This site asks a small binder to cover a helical surface where oily patches sit among charged and amide side chains. Greasy side chains need greasy neighbors, while each buried charge needs a partner of opposite sign. The target is a YlbF family regulator from an unclassified planctomycete, and the binder is a 64-residue minibinder of three helices. Structures and outcomes alike are computed, not measured: each shift in binding is the change in how favorably a structure prediction model judged that variant's interface. Whether any of these designs really binds is unknown.

Target sequence: MEKVLKLAEKLGQEIRRHERYRLLREAEDKVLADPEAKQIQDDLEKQLQRIRKLEQEMKPIEVADKRELSRLQELAARNPGLKDLLRAQADYFEMMNKVNNTILMALAPSDEEKGDDQSAGVSSS
Starting binder sequence: SSEAKEEMDEFSDELDDFMEKTSDEEDKRLARIMKSMVKQFKNSDDAEEILTLLEIFFAILQKS

In silico complex, binder last:
């Protein structure tokens, strides 16, 4: 157990030093420090949740609701901080996905085992 | 949670439709990343929160 945790700590330190993590943290901090960007993000979140609730309740989405969503989307698309956050988050997640896949590949059976076990149902729990 | 899982699956279908209609390779790359996030988080305790974040980013992507 302790060896596995030590390696996980080292991995975390390397991720923290990576430019994709740094750029994500910078983009997040820019949005937090920008009241306009933060307000747009918060308002868009609320409007999307409102529309989702109406759909779940099988209620009509009114013209005013669609107009407000469109207005907020336009504001968000023109906000450089929110656009930077989108890209930084996507880039960071892509790196983490590669990290996760690398770990999963290391857990996969060796070539010797893989040749024998074509029916391995991996139970992901 | 099962409601969030269904909504995540619906969102993934919207991303597929977007990727099929866009010709921009960066837009396709970003949409594929969002699909990967759906797959990874749809069964997590944070699924609803993650979906809201993804919807915000997709809204920005669609209007770009």
């Amino acid at each position: 157990m302790e060896k596995v945790l030590k390696l996980a700590e080292k991995l975390g330190q390397e991720i923290r030093r990576h430019e994709r993590y740094r750029l994500l943290r910078e983009a997040e901090d820019k949005v937090l420090a920008d009241p306009e960007a933060k307000q747009i993000q918060d308002d868009l979140e609320k409007q999307l949740q409102r529309i989702r609730k109406l759909e779940q309740e099988m209620k009509p989405i009114e013209v005013a609701d669609k107009r407000e969503l469109s207005r907020l989307q336009e504001l968000a698309a023109r906000n450089p901080g929110l656009k930077d956050l989108l890209r930084a988050q996507a880039d960071y997640f892509e790196m983490m996905n590669k990290v996760n896949n690398t770990i999963l590949m290391a857990l996969a059976p060796s070539d010797e085992e893989k040749g024998d076990d074509q029916s391995a149902g991996v139970s992901s729990s | 949670s099962s409601e969030a899982k269904e909504e995540m699956d619906e969102f993934s279908d919207e991303l597929d439709d977007f990727m099929e209609k866009t010709s921009d390779e960066e837009d396709k790359r970003l949409a594929r990343i969002m699909k990967s996030m759906v797959k990874q988080f749809k069964n997590s305790d944070d699924a609803e929160e993650i979906l809201t974040l993804l919807e915000i980013f997709f809204a920005i992507l669609q209007k770009s």

The target's oily residues here include Leu44, Leu48, Leu86, Ala90 and Phe93. Around them lie Arg52, Lys83 and Arg87, which are positive, and Glu45, Glu55, Asp91 and Glu94, which are negative. Each variant below was built on the working design, the best one so far.

## Variant 1: Met37→Val / Leu61→Val

Met37, on the binder's second helix, lay against target Phe93. Leu61, on the third, made only slight contact with target Leu86. The paired mutation was computed to be unfavorable, and the working design stayed as it was. The variant's interface was not predicted reliably, so its contacts cannot be read. Valine is smaller than either original residue, and may have covered less of the oily surface.

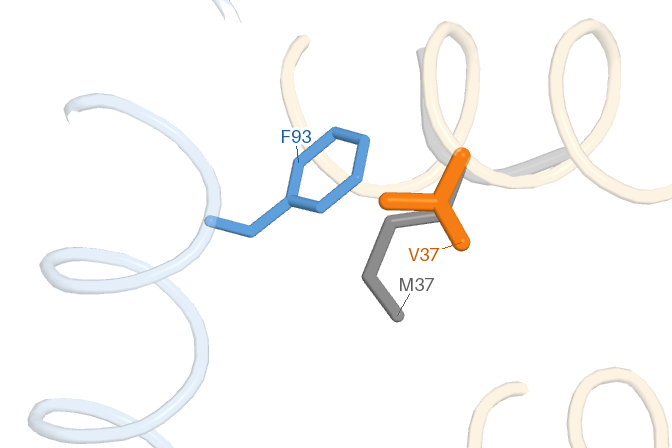
Met37→Val, laid onto the earlier design's pose near target Phe93, with the old side chain gray, the new one orange and the target's residue blue. Each close-up shows one of several predicted models, with close polar atoms joined by dashes; the discussion ignores those that don't recur across predictions.

## Variant 2: Glu7→Arg / Ile56→Ser / Phe57→His

Glu7, on the first helix, paired its charge with target Arg52. On the third helix, Ile56 sat among target Leu44, Glu45 and Leu48, and Phe57 covered Leu86 and Gln89. Predicted affinity was far lower with all three changed, and no trustworthy interface emerged. The likely trouble was a positive charge brought toward Arg52 and a small polar serine set among leucines, though the three effects cannot be separated.

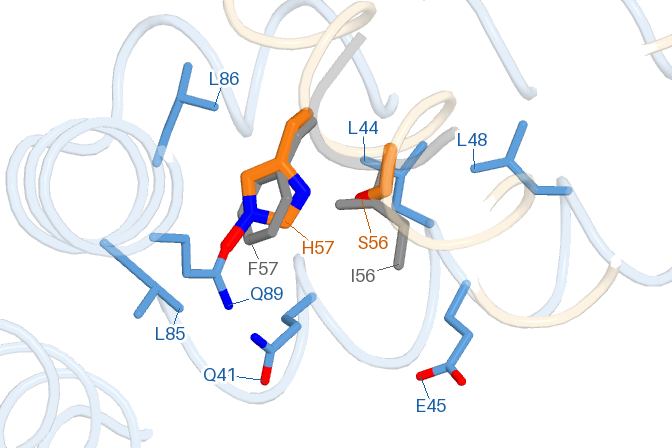
Ile56→Ser and Phe57→His, with target Leu44, Leu48, Leu86 and Gln89 among the residues drawn.

## Variant 3: Thr52→Tyr / Phe57→Ile

Thr52, on the third helix, touched target Glu45 and hydrogen-bonded to target Arg52. Phe57 again started on Leu86 and Gln89. This pair was computed to be strongly unfavorable, and the model gave no dependable placement for it. Tyrosine is much bulkier than threonine and may not have fitted, but nothing here shows which mutation did the harm.

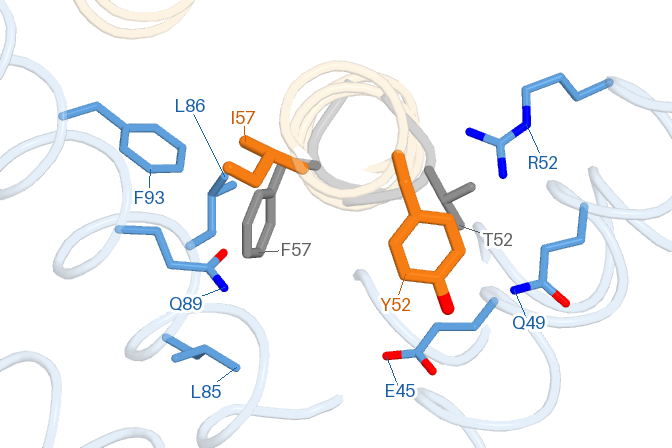
Thr52→Tyr and Phe57→Ile, with target Glu45, Arg52, Leu86 and Gln89 among the residues drawn.

## Variant 4: Ala59→Asn / Lys63→Trp

Both residues sat late in the third helix. Ala59 touched target Gln73, and Lys63 lay across Gln73 and Ala77. Predicted affinity came out lower, so neither mutation was kept. The interface was again too uncertain to read. Both new side chains are larger than the old ones, so crowding is a reasonable guess.

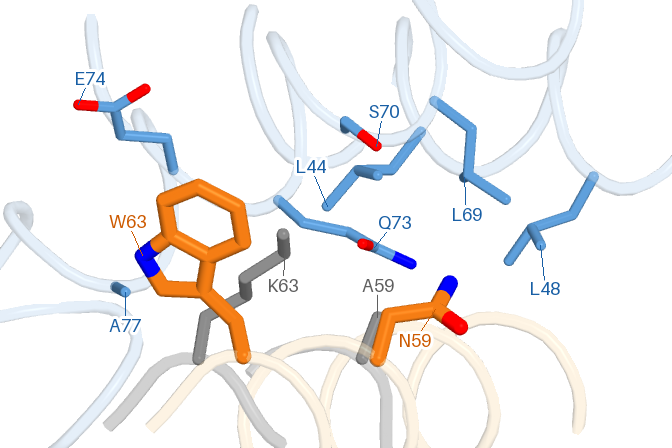
Ala59→Asn and Lys63→Trp, with target Ser70, Gln73, Glu74 and Ala77 among the residues drawn.

## Variant 5: Phe41→Asn / Leu51→Trp

Phe41, on the second helix, rested on target Phe93, while Leu51, near the start of the third, had only a slight contact with target Arg52. Predicted affinity was essentially unchanged, and the working design was retained. Asn41 held no steady contact, whereas Trp51 lay firmly against Arg52. Elsewhere, Gln40 and Lys63 gained hydrogen bonds to Asn97 and Ser70, while Ile56 lost Leu44 and Ile60 lost Leu82. The aromatic contact given up at Phe93 may have been offset by the one gained at Arg52.

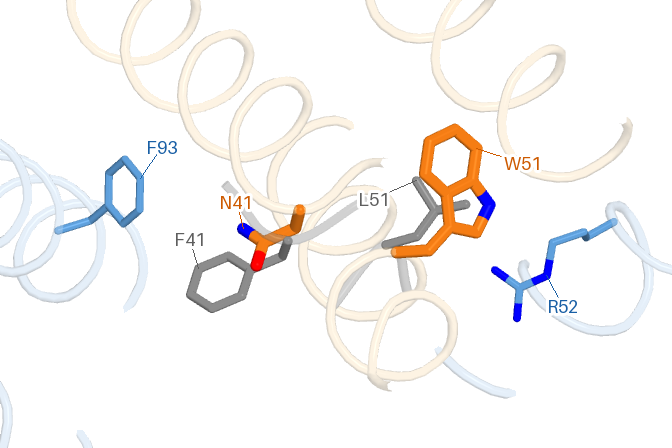
Phe41→Asn and Leu51→Trp, with target Arg52 and Phe93.

## Variant 6: Leu61→Phe / Lys63→Gln

Leu61 still made its slight contact with target Leu86, and Lys63 lay on Gln73 and Ala77. The double mutation was computed to be unfavorable and was dropped, with no reliable set of contacts to explain it. Glutamine is polar like lysine but carries no charge, and phenylalanine is bulkier than leucine; either difference could have mattered.

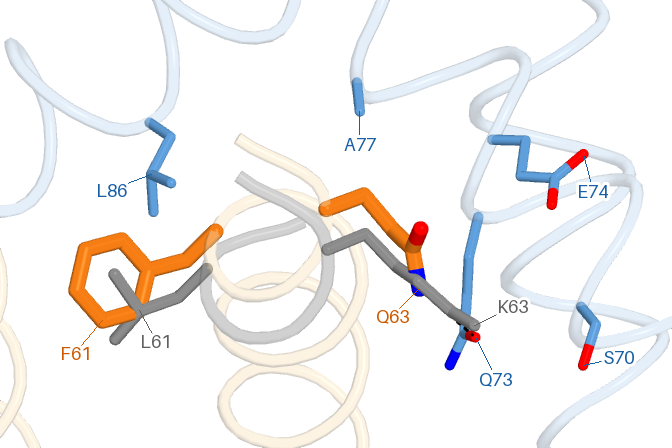
Leu61→Phe and Lys63→Gln, with target Ser70, Gln73, Glu74, Ala77 and Leu86.

## Variant 7: Ile33→Thr / Ala59→Ser

Ile33, on the second helix, covered target Ala90, Phe93 and Glu94. Ala59 touched Gln73. Predicted affinity was higher, and this became the working design. Thr33 stayed against Ala90 and Phe93 and hydrogen-bonded to Glu94; Ser59 kept its contact with Gln73 and added a hydrogen bond. Small hydroxyl side chains probably suited these polar neighbors while leaving most of the packing intact.

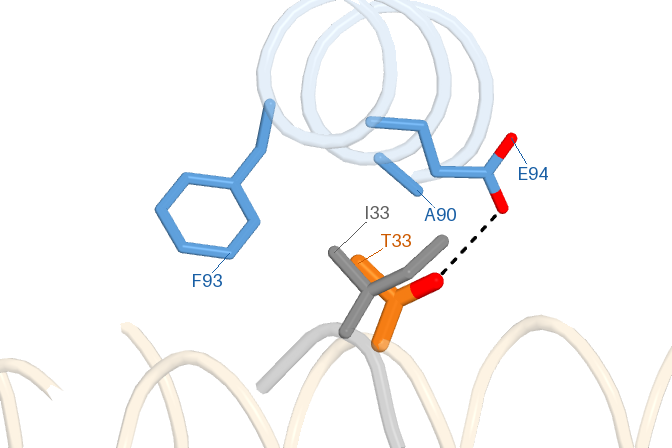
Ile33→Thr, with target Ala90, Phe93 and Glu94.

## Variant 8: Glu55→Gln / Phe57→Gln

Glu55, on the third helix, lay on target Leu48 and formed a salt bridge with target Arg52. Phe57 covered Leu85, Leu86 and Gln89. The pair was computed to be favorable and was carried forward. Gln55 kept Leu48 but lost the salt bridge; Gln57 kept Leu86 and hydrogen-bonded to Gln89. That amide match may have helped, but the contacts do not explain why losing a salt bridge cost so little.

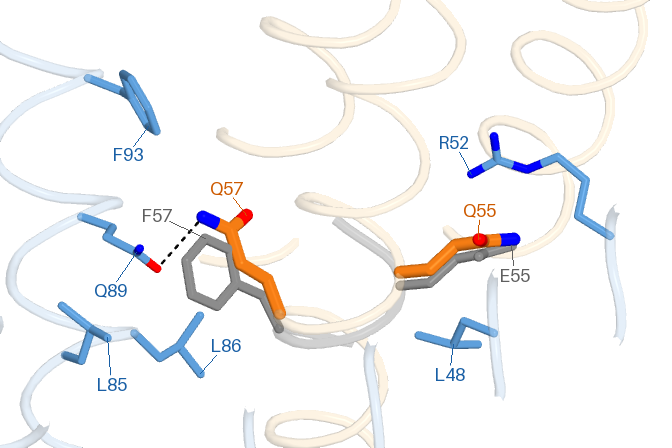
Glu55→Gln and Phe57→Gln, with target Leu48, Arg52, Leu86 and Gln89 among the residues drawn.

## Variant 9: Ser36→Leu / Ser59→Trp / Leu61→Met

Ser36, on the second helix, hydrogen-bonded to target Asn97, and Ser59 did the same with Gln73 while resting on it. Leu61 remained at the edge of Leu86. Predicted affinity fell sharply, and the working design did not change. With no dependable interface to inspect, the best inference is that tryptophan was too large for a spot that had held only alanine or serine.

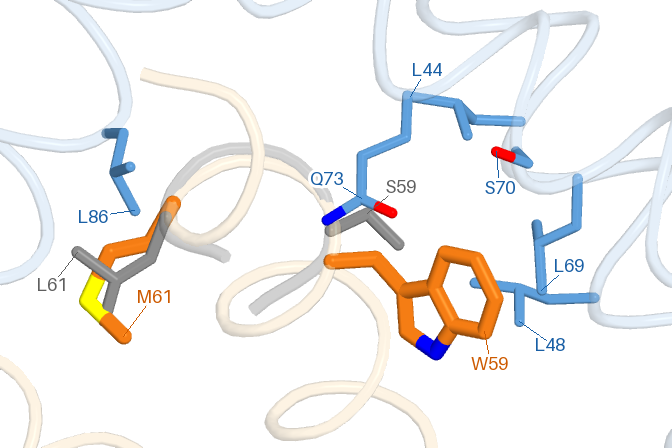
Ser59→Trp and Leu61→Met, with target Leu44, Ser70, Gln73 and Leu86 among the residues drawn.

## Variant 10: Glu3→Phe / Ser36→Glu

Glu3, near the start of the first helix, just reached target Gln56. Ser36 held its hydrogen bond to Asn97. The variant was computed to be favorable and became the working design. Phe3 settled against target Glu55 and Gln56, while Glu36 kept only marginal contact with Phe93 and Asn97. The gain plausibly came from a larger contact surface at position 3, since the contacts show no benefit at 36.

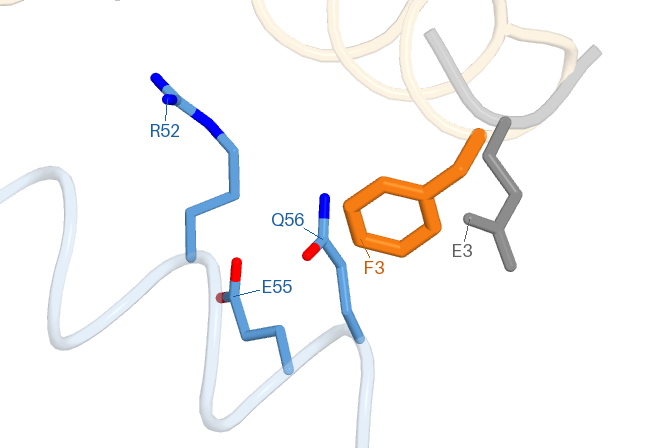
Glu3→Phe, with target Arg52, Glu55 and Gln56.

## Variant 11: Glu7→Leu / Gln55→Glu

Glu7 formed a salt bridge with target Arg52 but also sat near the like charge of target Glu55. The binder's Gln55 touched Leu48 and hydrogen-bonded to Arg52. Predicted affinity barely moved, and neither mutation was adopted. Leu7 still rested on Arg52, and the binder's Glu55 took up a salt bridge with it. One acid had in effect replaced another as Arg52's partner, which may be why little changed.

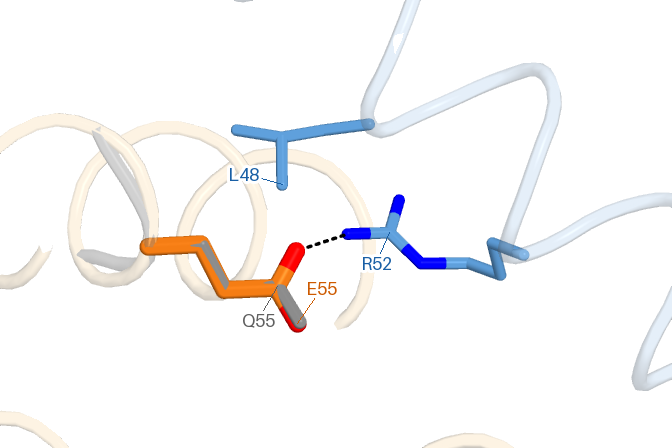
Gln55→Glu, with target Leu48 and Arg52.

## Variant 12: Gln40→Tyr / Gln57→Met / Ser59→Gly

Gln40, on the second helix, lay on target Phe93. Gln57 covered Leu86 and hydrogen-bonded to Gln89, and Ser59 contacted Gln73 both ways. Together the three were computed to be favorable and were carried forward. Tyr40 stayed on Phe93, Met57 spread over Leu86, Gln89 and Ala90, and Gly59 only skimmed Gln73. Thr33 lost its hydrogen bond to Glu94, while Lys63 gained one to Ser70. More oily and aromatic surface probably outweighed the lost polar contacts.

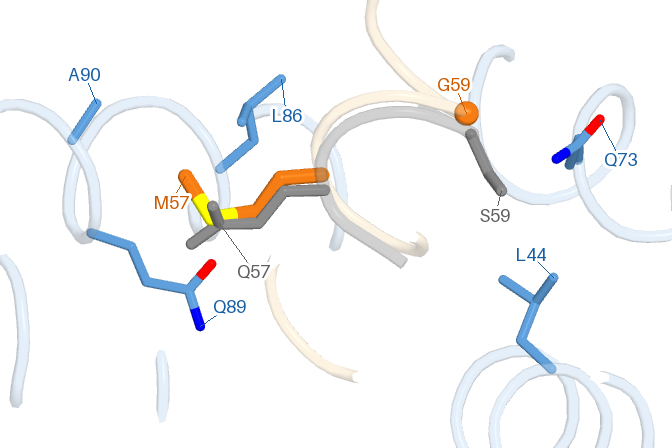
Gln57→Met and Ser59→Gly, with target Gln73, Leu86, Gln89 and Ala90 among the residues drawn.

## Variant 13: Glu36→Met / Tyr40→Arg / Lys63→Phe

Glu36 made marginal contact with target Phe93 and Asn97, and Tyr40 rested on Phe93. Lys63 hydrogen-bonded to Ser70 and lay against Gln73 and Glu74. Predicted affinity was much lower, and the working design stood. The model could not settle on an interface. Phenylalanine offers neither charge nor hydrogen bond to the polar group around Lys63, a likely part of the loss, though the other two mutations may share it.

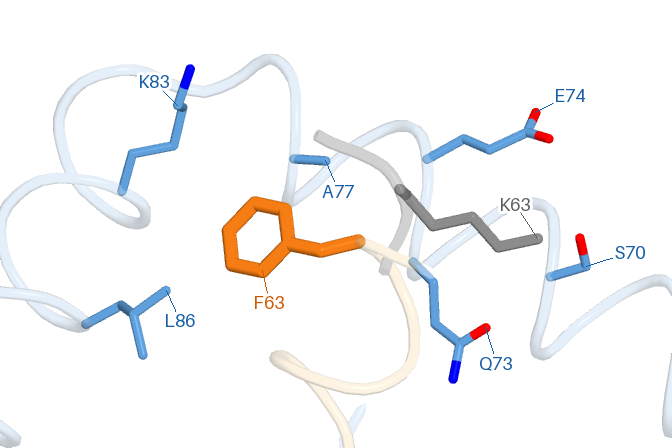
Lys63→Phe, laid onto the earlier design's pose, with target Ser70, Gln73, Glu74 and Ala77 among the residues drawn.

## Variant 14: Glu26→Phe / Arg29→Phe

Both residues were on the second helix. Glu26 formed a salt bridge with target Arg87; Arg29 formed them with Asp91 and Glu94, although it also sat near the like charge of Arg87. Replacing both was computed to be strongly unfavorable, and no credible interface was returned. Phenylalanine has no charge, so three target residues probably lost their ionic partners.

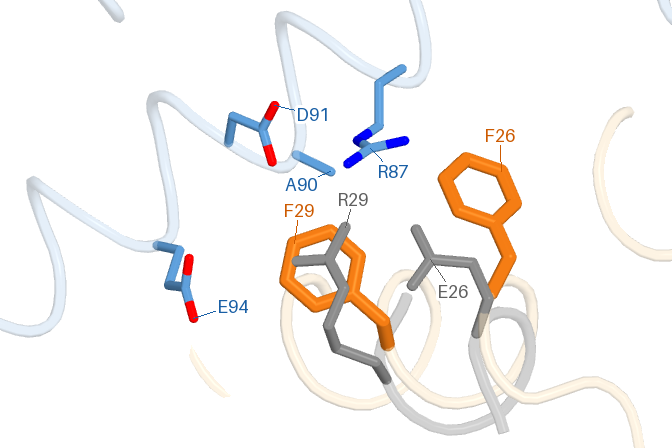
Glu26→Phe and Arg29→Phe, with target Arg87, Ala90, Asp91 and Glu94.

## Variant 15: Glu7→Lys / Met34→Ile / Leu53→Lys

Glu7 was paired with target Arg52 and close to the like charge of target Glu55. Met34 and Leu53 had only slight contacts, with Leu86 and Gln89. Predicted affinity was higher, and the working design was updated. Lys7 formed a salt bridge with Glu55, Ile34 still made slight contact with Leu86, and Lys53 had no steady contact. Swapping a like charge for an opposite one beside Glu55 is the likeliest source of the gain, though three mutations came together.

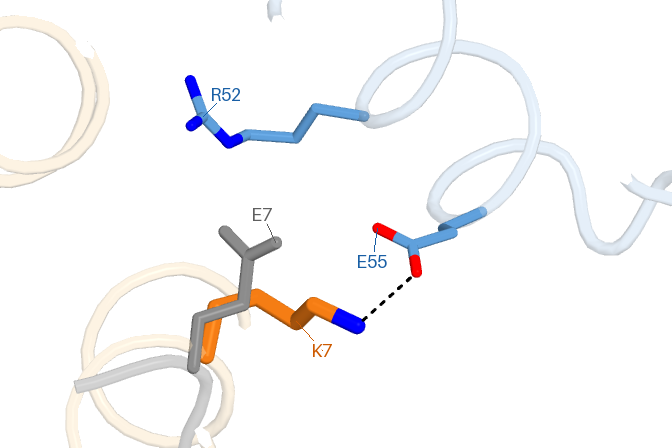
Glu7→Lys, with target Arg52 and Glu55.

## Variant 16: Gln55→Ala / Ser64→Glu

The binder's Gln55 lay on target Leu48 and hydrogen-bonded to Arg52. Ser64, at the chain's end, just touched Ala77 and Lys83. The pair was computed to be unfavorable, so the working design was kept. Ala55 still met Leu48 but had no hydrogen bond to Arg52, while Glu64 formed salt bridges with Lys83 and Arg87. Losing the polar contact at Arg52 may have outweighed the new charge pairs.

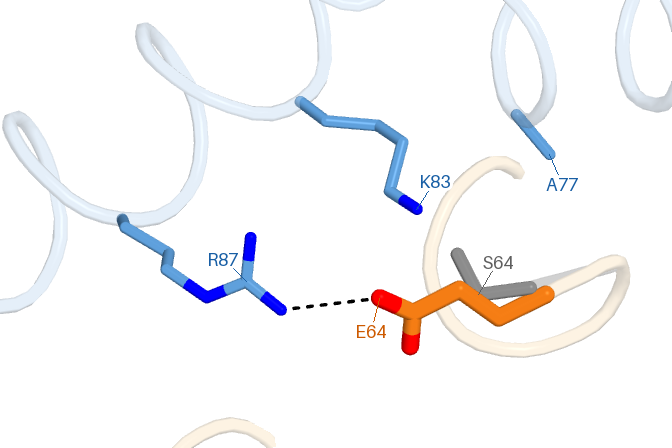
Ser64→Glu, with target Ala77, Lys83 and Arg87.

## The final design and what this target wants

The best design overall was the one reached with Glu7→Lys / Met34→Ile / Leu53→Lys. Its predicted affinity was far higher than the starting design's.

Final binder sequence: SSFAKEKMDEFSDELDDFMEKTSDEEDKRLARTIKEMVKYFKNSDDAEEILTKLQIMFGILQKS

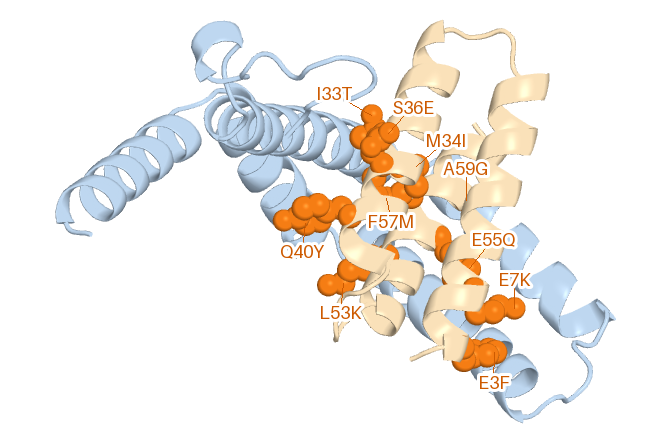
The whole final complex, target pale blue and binder pale orange, with the side chains that differ from the start shown as orange spheres.

Around target Arg52 and Glu55, the predictions favored an aromatic at position 3, lysine at 7, and the polar pair Thr52 and Gln55. Lysine's success at 7 depended on its setting: arginine there, in the starting design and beside two other mutations, was in a strongly unfavorable variant.

Over the oily center, they favored Ile56 and Ile60 on the leucines, methionine at 57, and Met37 and Tyr40 against Phe93. Position 57 also accepted glutamine, while histidine and isoleucine appeared only in losing combinations.

Along the second helix, Glu26 facing Arg87 and Arg29 facing Asp91 and Glu94 were worth keeping as charged residues, with threonine at 33 between oily and acidic neighbors. At 59 the predictions favored small residues, serine or glycine; asparagine and tryptophan came only with losses. Lys63 was best left alone, since tryptophan, glutamine and phenylalanine all appeared in unfavorable variants, though never by themselves.

What to avoid, on these predictions, is bulk at 59, small polar residues among the leucines, and uncharged replacements for the ionic partners. A new salt bridge at the chain's end did not guarantee a gain.